# Fitting a minibinder to a DUF4376 domain-containing protein

The starting design is a 72-residue minibinder with three helices and a terminal strand, set against an exposed strand of a bacterial DUF4376 domain-containing protein.

Target sequence: MNRKVAIFNFDGSFNKFEDNRTIVEAQNQNIEIAREQCTKTINDSGIDSTTQQNASLGIYPPERCEAIKSYISACRNEYLRCKALILSAQTNDEADAVQFVAPPVPEGI

Starting design: SEKLEKLLREAAGRLIRFREEVAEINDLEKKEKKVDELNKYFKKVVFPSPKAFKRFVEIMLEEFDLEIKVIN

Here is the predicted structure of the unmutated complex.
Amino acid sequence: MNRKVAIFNFDGSFNKFEDNRTIVEAQNQNIEIAREQCTKTINDSGIDSTTQQNASLGIYPPERCEAIKSYISACRNEYLRCKALILSAQTNDEADAVQFVAPPVPEGI
Amino acid sequence: SEKLEKLLREAAGRLIRFREEVAEINDLEKKEKKVDELNKYFKKVVFPSPKAFKRFVEIMLEEFDLEIKVIN
Repeated sequence: MNRKVAIFNFDGSFNKFEDNRTIVEAQNQNIEIAREQCTKTINDSGIDSTTQQNASLGIYPPERCEAIKSYISACRNEYLRCKALILSAQTNDEADAVQFVAPPVPEGI
Repeated sequence: SEKLEKLLREAAGRLIRFREEVAEINDLEKKEKKVDELNKYFKKVVFPSPKAFKRFVEIMLEEFDLEIKVIN
């Protein structure tokens, strides 16, 4: 997979950045990063796969089940916002500039 | 050495900040000034030896996911 690269002269001085990625490669890299950030954000809030399944099954008090499901939905919507912007990017730098912004974690999850 | 590792990690951070700084600059003269500033720093601090440079390359790839290539 091609990457963004820092080019140095043989004397150790910086020359330039070089970007050998196609726009599709840059888009796919950034979509994967956003997907990983979404998963990490959900897990870091304490919502592991068991907790997600239990909320889906209604095992917790109703308010907590709805809070968990609502937060997962907010994270997925933020991922989808990122993905749409990345797919609309016309340059590698535009694709790279899209950042996943973790929704605020509600109390009690 | 631990002192060299710390200096090389500071240099790695400087390169990453430099990348961010120049990403928004379209003016070639402003970019060239930033490159000159970076290289004054690197010349003085970071690359006294091939071994130090090789370690810098490893740090950049492993910790910052930035590949470094050298040209003539």

Binder residues Glu67, Lys69 and Ile71 form backbone hydrogen bonds along target Ala6, Phe8 and Phe10. Beside this strand pairing, the binder's helices cover an aromatic patch made of target Phe8, Phe14 and Phe17.

All structures and changes in binding here come from computation, not experiment. Each variant is built on and compared with the current lead, the best design so far. Residues belong to the binder unless marked as the target's.

## The aromatic patch and the paired strand

Problem: What does R19E+N72W do to the starting design?

Solution: Predicted binding is essentially unchanged, and the edits are dropped. Glu19 rests on target Phe17 as arginine did, suggesting that this contact tolerates either charge. Trp72 lies against target Phe10, which asparagine only grazed, without net benefit.

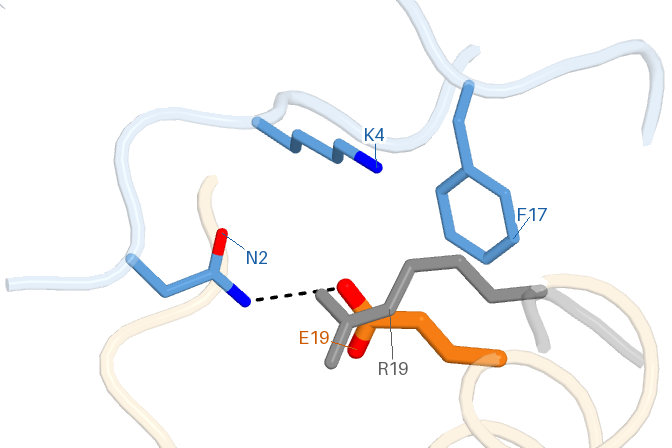
R19E near target Asn2, Lys4 and Phe17, with the old side chain gray, the new one orange and target residues blue. Here and below, any dashes link polar atoms that lie close in one sampled model; a bond that most other predictions lack is treated as absent in the text.

Problem: How does E67W+V70N fare?

Solution: The pair is predicted to be deleterious. Glu67 lies against target Val5 and Val70 against target Phe10, but the variant cannot be placed reliably. Asparagine is more polar than valine and less suited to strands, which may contribute.

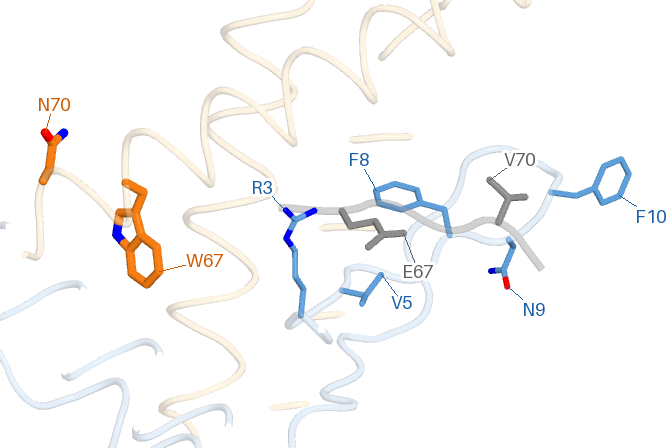
E67W+V70N overlaid on the earlier pose, near target Val5, Phe8 and Phe10.

Problem: What follows from L15M+N39H?

Solution: Predicted binding is reduced, and the pose is uncertain. In the current lead, Leu15 touches target Phe8 and Phe14, while Asn39 hydrogen-bonds to the backbone of target Phe14. A histidine ring may fit that bond poorly, though either edit could be responsible.

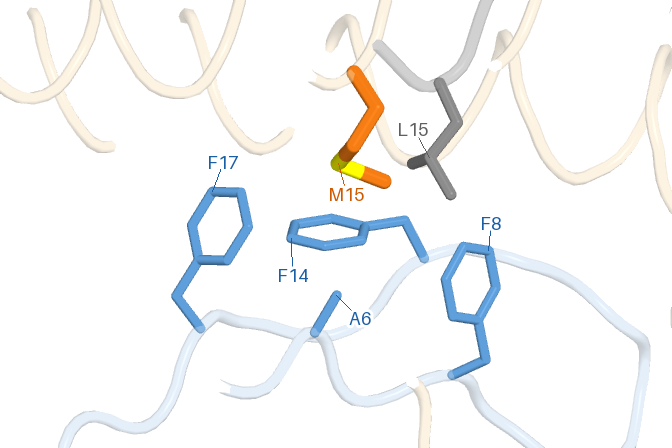
L15M among target Ala6, Phe8, Phe14 and Phe17.

Problem: What does R19V do alone?

Solution: It reduces predicted binding, leaving no dependable model of the complex. Short, branched valine probably cannot replace arginine's long stem against target Phe17, and it is also less suited to a helix.

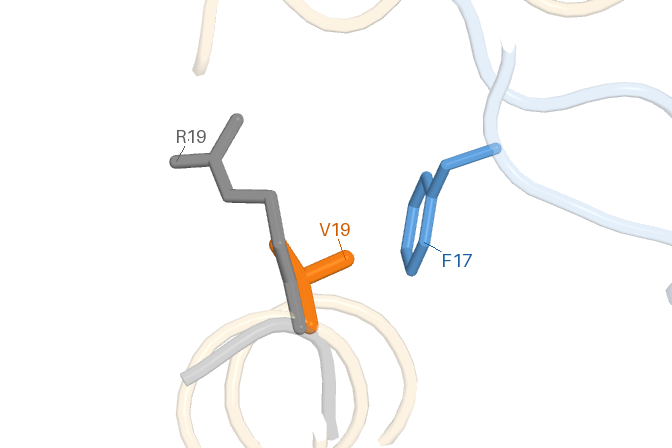
R19V overlaid on the earlier pose, beside target Phe17.

Problem: What is the effect of N39R+F53Y?

Solution: These edits are predicted to be deleterious, and the new contacts cannot be established. Asn39, in the second helix, sits against target Ser13 and Phe14, where arginine may be too long. Phe53, in the third, meets target Phe8, where tyrosine could bring a hydroxyl into nonpolar surroundings.

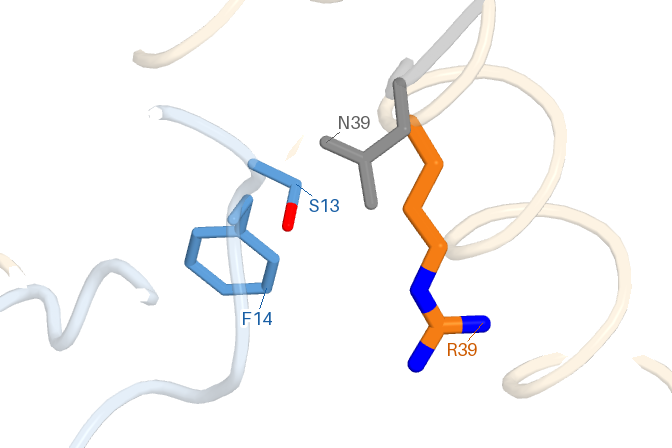
N39R overlaid on the earlier pose, beside target Ser13 and Phe14.

Problem: What about R19K?

Solution: Predicted binding is improved, and this variant becomes the current lead. Lys19 keeps the contact with target Phe17, and Asp65 gains a hydrogen bond to the backbone of target Asn2. A long, flexible chain seems to suit position 19, although its contacts do not explain why lysine surpasses arginine.

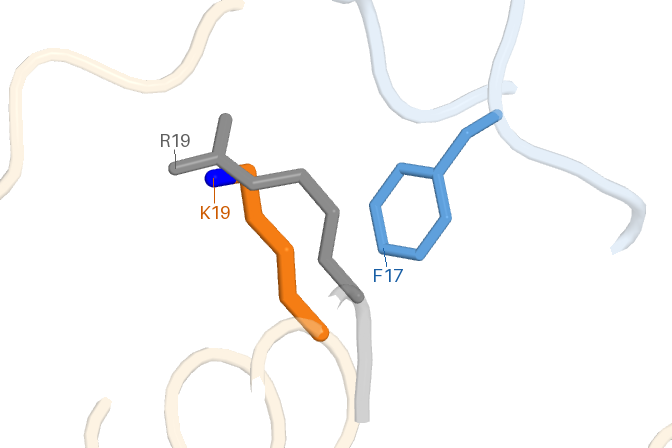
R19K beside target Phe17.

Problem: How does the design respond to E20A+N39S?

Solution: The pair is predicted to be beneficial, and both edits are kept. Ser39 preserves asparagine's hydrogen bond to the backbone of target Phe14 and its contact with target Ser13, though it no longer packs against that phenylalanine. Position 20, in the first helix, has no steady partner before or after.

Elsewhere, Leu15 shifts from target Phe8 and Phe14 to target Phe17, which Val22 leaves. Lys43 reaches target Gly12, and Lys19 nears the like charge of target Lys4. The smaller serine may let the helices settle differently, and alanine favors helices, but their contributions cannot be separated.

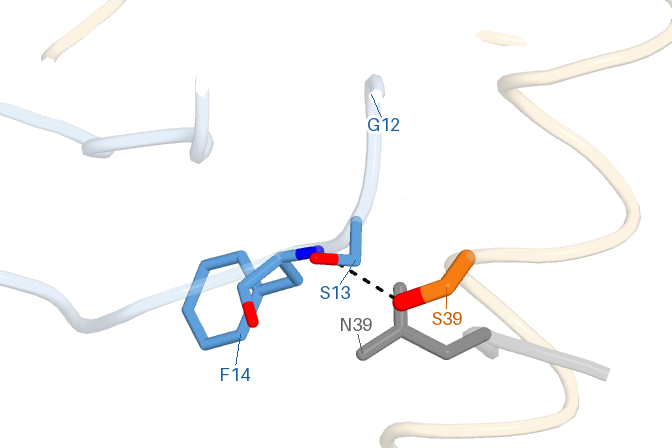
N39S beside target Gly12, Ser13 and Phe14.

Problem: What happens with K19L+I68Y?

Solution: Predicted binding is greatly reduced, with no trustworthy pose. Lys19 lies on target Phe17, and Ile68 reaches from the strand to target Phe8. Leucine would remove the repulsion from target Lys4, but any relief is evidently outweighed, perhaps because tyrosine crowds the space between strand and patch.

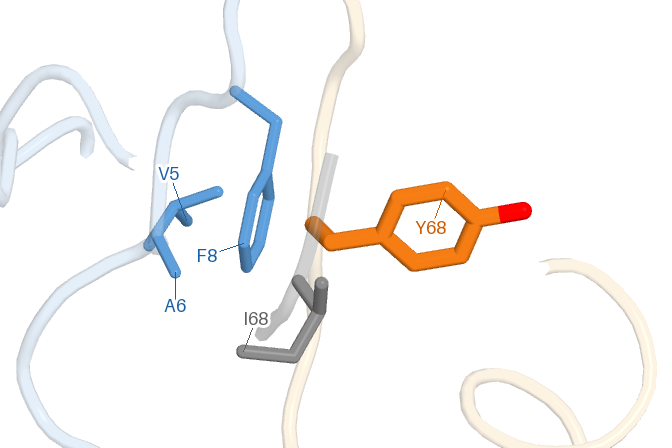
I68Y near target Val5, Ala6 and Phe8.

## The loop before the strand

Problem: What comes of F47T+L66N?

Solution: This variant is predicted to be strongly deleterious, and its placement is unresolved. Phe47 covers target Phe8 and Gly12, while Leu66 in the loop lies along target Lys4, Val5 and Ala6. Both edits exchange hydrophobic side chains for polar ones, probably weakening the packing at two sites.

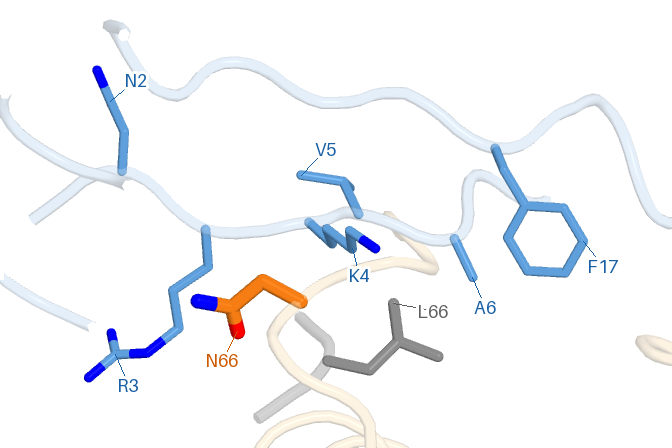
L66N overlaid on the earlier pose, near target Lys4, Val5, Ala6 and Phe17.

Problem: How does L61V+L66Y compare?

Solution: It is predicted to be neutral and is not kept. Tyr66 reaches target Phe17 but gives up target Ala6, and the shorter Val61 nearly loses leucine's contact with target Arg3. Leu15 regains target Phe8 and Phe14, while Glu67 slips off target Val5. The gains and losses plausibly cancel.

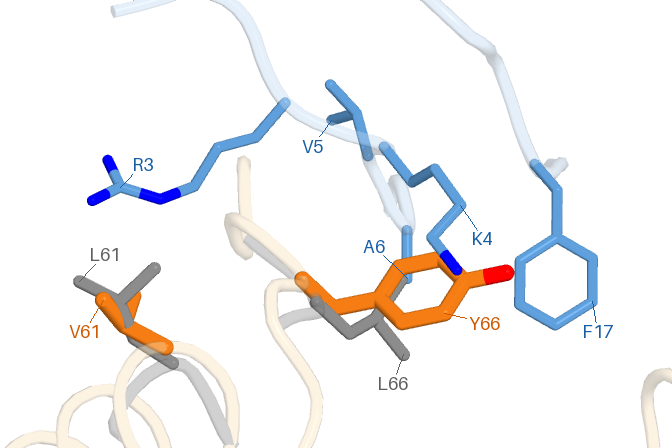
L61V+L66Y near target Arg3, Lys4, Val5, Ala6 and Phe17.

Problem: What does D65G+L66M do?

Solution: It improves predicted binding and becomes the current lead. Flexible Met66 retains target Lys4, Val5 and Ala6 while adding target Phe17. Gly65 forfeits aspartate's salt bridge with target Arg3, but Phe64 gains a backbone hydrogen bond to target Lys4. Lys19 trades its repulsion from that lysine for a salt bridge with target Asp93. Glycine may free the loop while methionine extends its reach, though neither is tested alone.

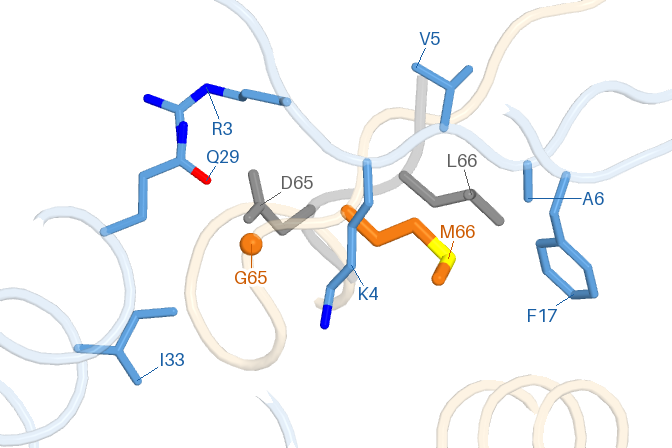
D65G+L66M near target Arg3, Lys4, Val5, Ala6, Phe17 and Ile33.

## The helices, the strand and the polar rim

Problem: What results from K3E+F64R?

Solution: Predicted binding is sharply reduced, and the complex cannot be modelled with confidence. Lys3 has no lasting target contact, and Phe64, ending the third helix, bonds to target Lys4 through its backbone, which arginine could also do. These contacts do not explain the loss.

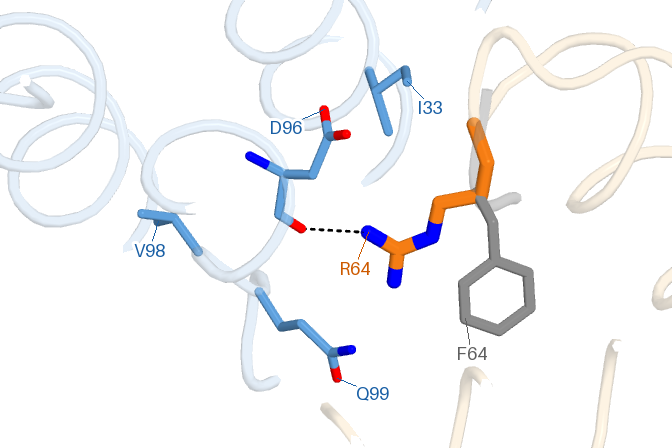
F64R near target Ile33, Asp96, Val98 and Gln99.

Problem: How does F42M fare alone?

Solution: Predicted binding is about unchanged, so Phe42 stays. Methionine meets target Phe8 from the second helix just as phenylalanine does. Leu15 also picks up target Phe8, and Lys43 touches target Asp11. Hydrophobic bulk seems sufficient at position 42, with or without a ring.

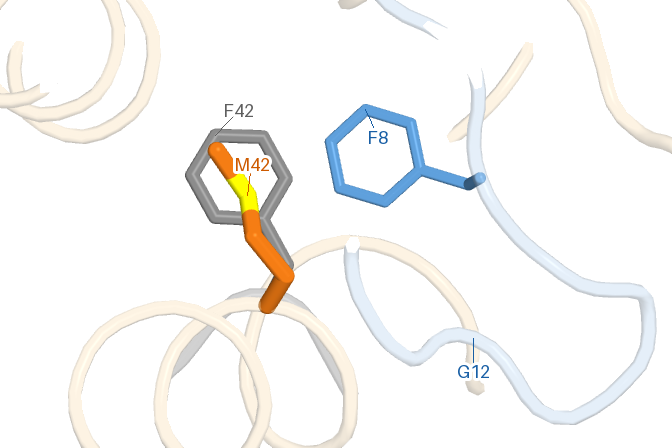
F42M beside target Phe8 and Gly12.

Problem: What is the effect of F64R+K69I?

Solution: The pair is predicted to be strongly beneficial, and both edits are carried forward. Arg64 keeps the backbone bond to target Lys4 and now lies against target Gln99, hydrogen-bonding to it. Ile69 retains lysine's contact with target Val5 and its backbone bonds to target Ala6 and Phe8. Lys19 adds packing against target Lys4 and Asp19, and Leu15 against target Phe8.

Arginine offers hydrogen-bond donors to the polar rim, while isoleucine favors strands and suits a valine neighbor, so both may help. Since F64R fares badly alongside K3E, its companion edit evidently matters.

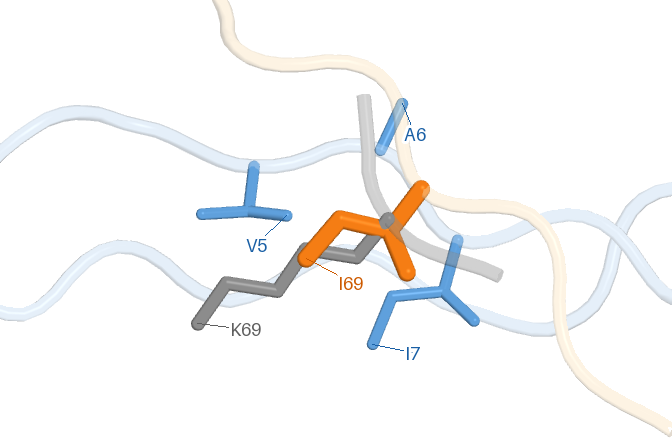
K69I beside target Val5, Ala6 and Ile7.

Problem: What follows from A20K+R64H?

Solution: A large reduction in binding is predicted. His64 keeps the backbone bond but loses target Gln99, probably for lack of reach. Lys20 loses the contact that Ala20 now has with target Asp93, despite its complementary charge. Lys19 also loses its packing against target Lys4 and Asp19 and its salt bridge to the latter.

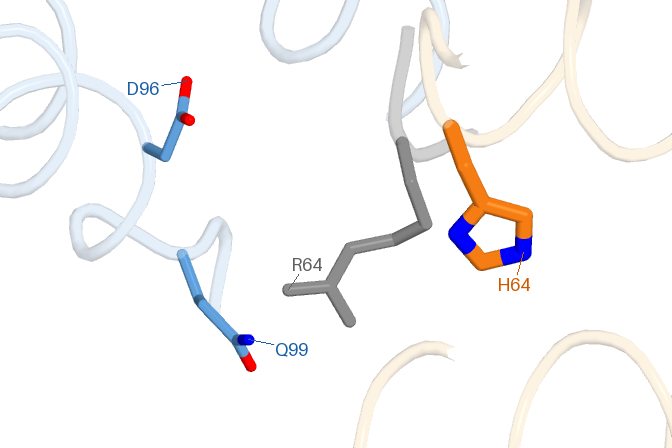
R64H near target Asp96 and Gln99.

Problem: What happens with L15F+E63D?

Solution: Together they are predicted to be highly deleterious. Phe15 adds target Ala6 and Phe14 to leucine's partners, target Phe8 and Phe17, but Ser39 comes away from target Ser13. Position 63 only brushes target Ile33 and Gln37 either way. The ring may wedge the helices out of position, or aspartate may weaken the third helix; the contacts do not settle which.

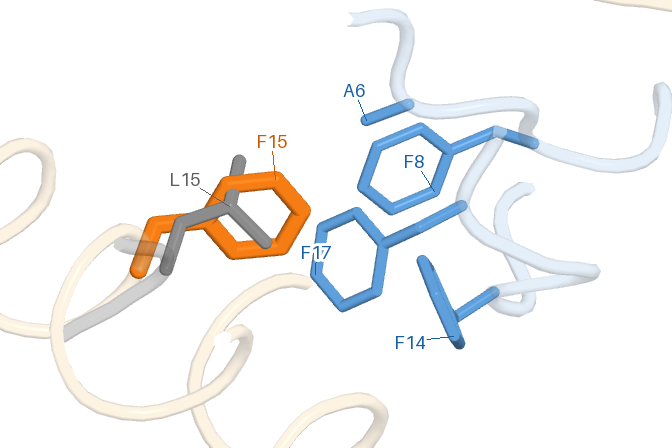
L15F among target Ala6, Phe8, Phe14 and Phe17.

Problem: What does M66L+I69K, which restores two starting residues, do?

Solution: Predicted binding is greatly reduced. Leu66 holds target Lys4 and Ala6 but lacks methionine's contacts with target Val5 and Phe17. Lys69 makes the same contacts as isoleucine. With Arg64 still present, the result suggests that Met66, Ile69 or both contribute substantially.

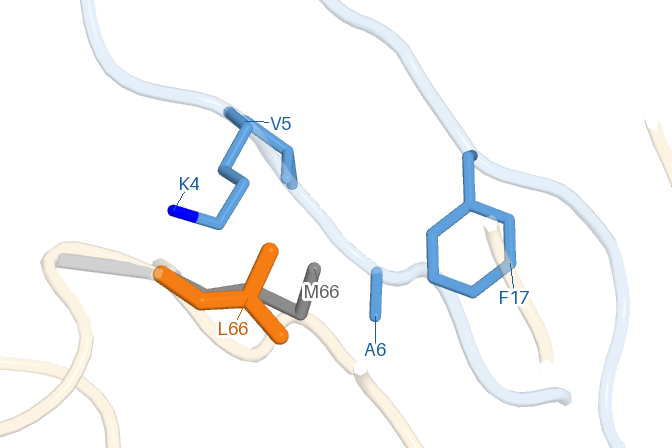
M66L near target Lys4, Val5, Ala6 and Phe17.

Problem: How does K19Y+V35W compare?

Solution: It is predicted to be strongly deleterious and yields no reliable pose. Lys19 lies against target Lys4 and Phe17 and forms salt bridges with target Asp19 and Asp93, despite nearby target Arg21. Uncharged tyrosine cannot replace those bridges, and tryptophan may be too large where Val35 meets target Phe14.

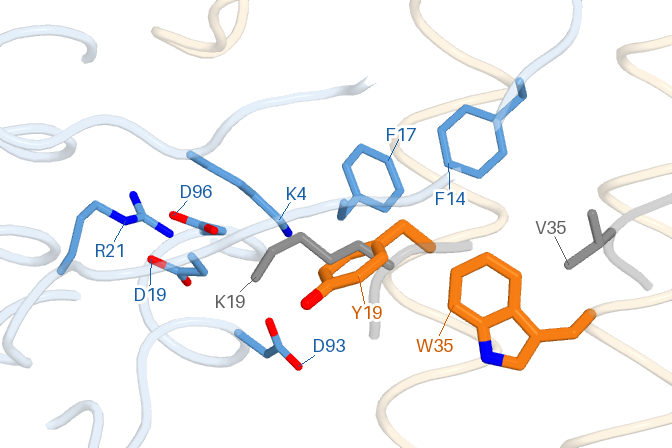
K19Y+V35W near target Lys4, Phe14, Phe17, Asp19, Arg21 and Asp93.

## The whole interface

The best design carries R19K+E20A+N39S+F64R+D65G+L66M+K69I. Its predicted binding is greatly improved over the start, and its interface is modelled with confidence.

Final design: SEKLEKLLREAAGRLIRFKAEVAEINDLEKKEKKVDELSKYFKKVVFPSPKAFKRFVEIMLEERGMEIIVIN

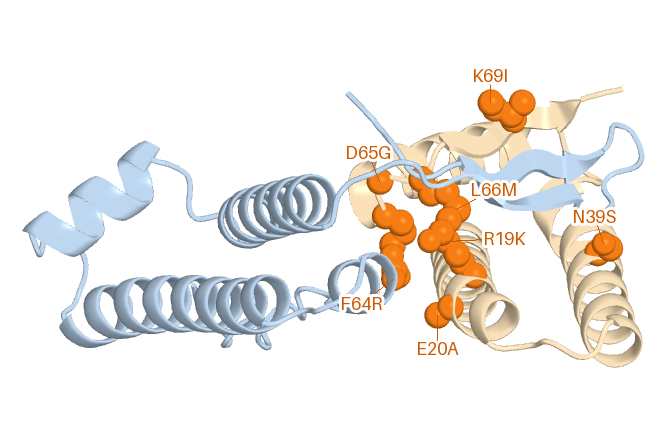
The final complex, with the target pale blue, the binder pale orange and side chains that differ from the start as orange spheres.

The predictions favor a binder that pairs positions 67, 69 and 71 with the target's exposed strand and covers target Phe8, Phe14 and Phe17 with hydrophobic side chains. Leu15, Phe18, Val35, Leu38, Phe42, Phe47 and Ile68 supply that cover, with methionine tolerated at 42. Along the loop and strand, the favored combination is glycine at 65, a long, flexible methionine at 66 and a branched isoleucine at 69.

Around this core, the predictions favor lysine at 19 to span target Phe17 and the nearby aspartates, a small alanine at 20, a compact hydrogen-bonding serine at 39, and arginine at 64 to reach target Gln99. They disfavor valine at 19, along with variants that put larger rings at 15, 35 or 68, bulky residues at 39, or polar ones at 47, 66 or 70. Most of these preferences come from paired edits, so they are firmer for the combinations than for any single position.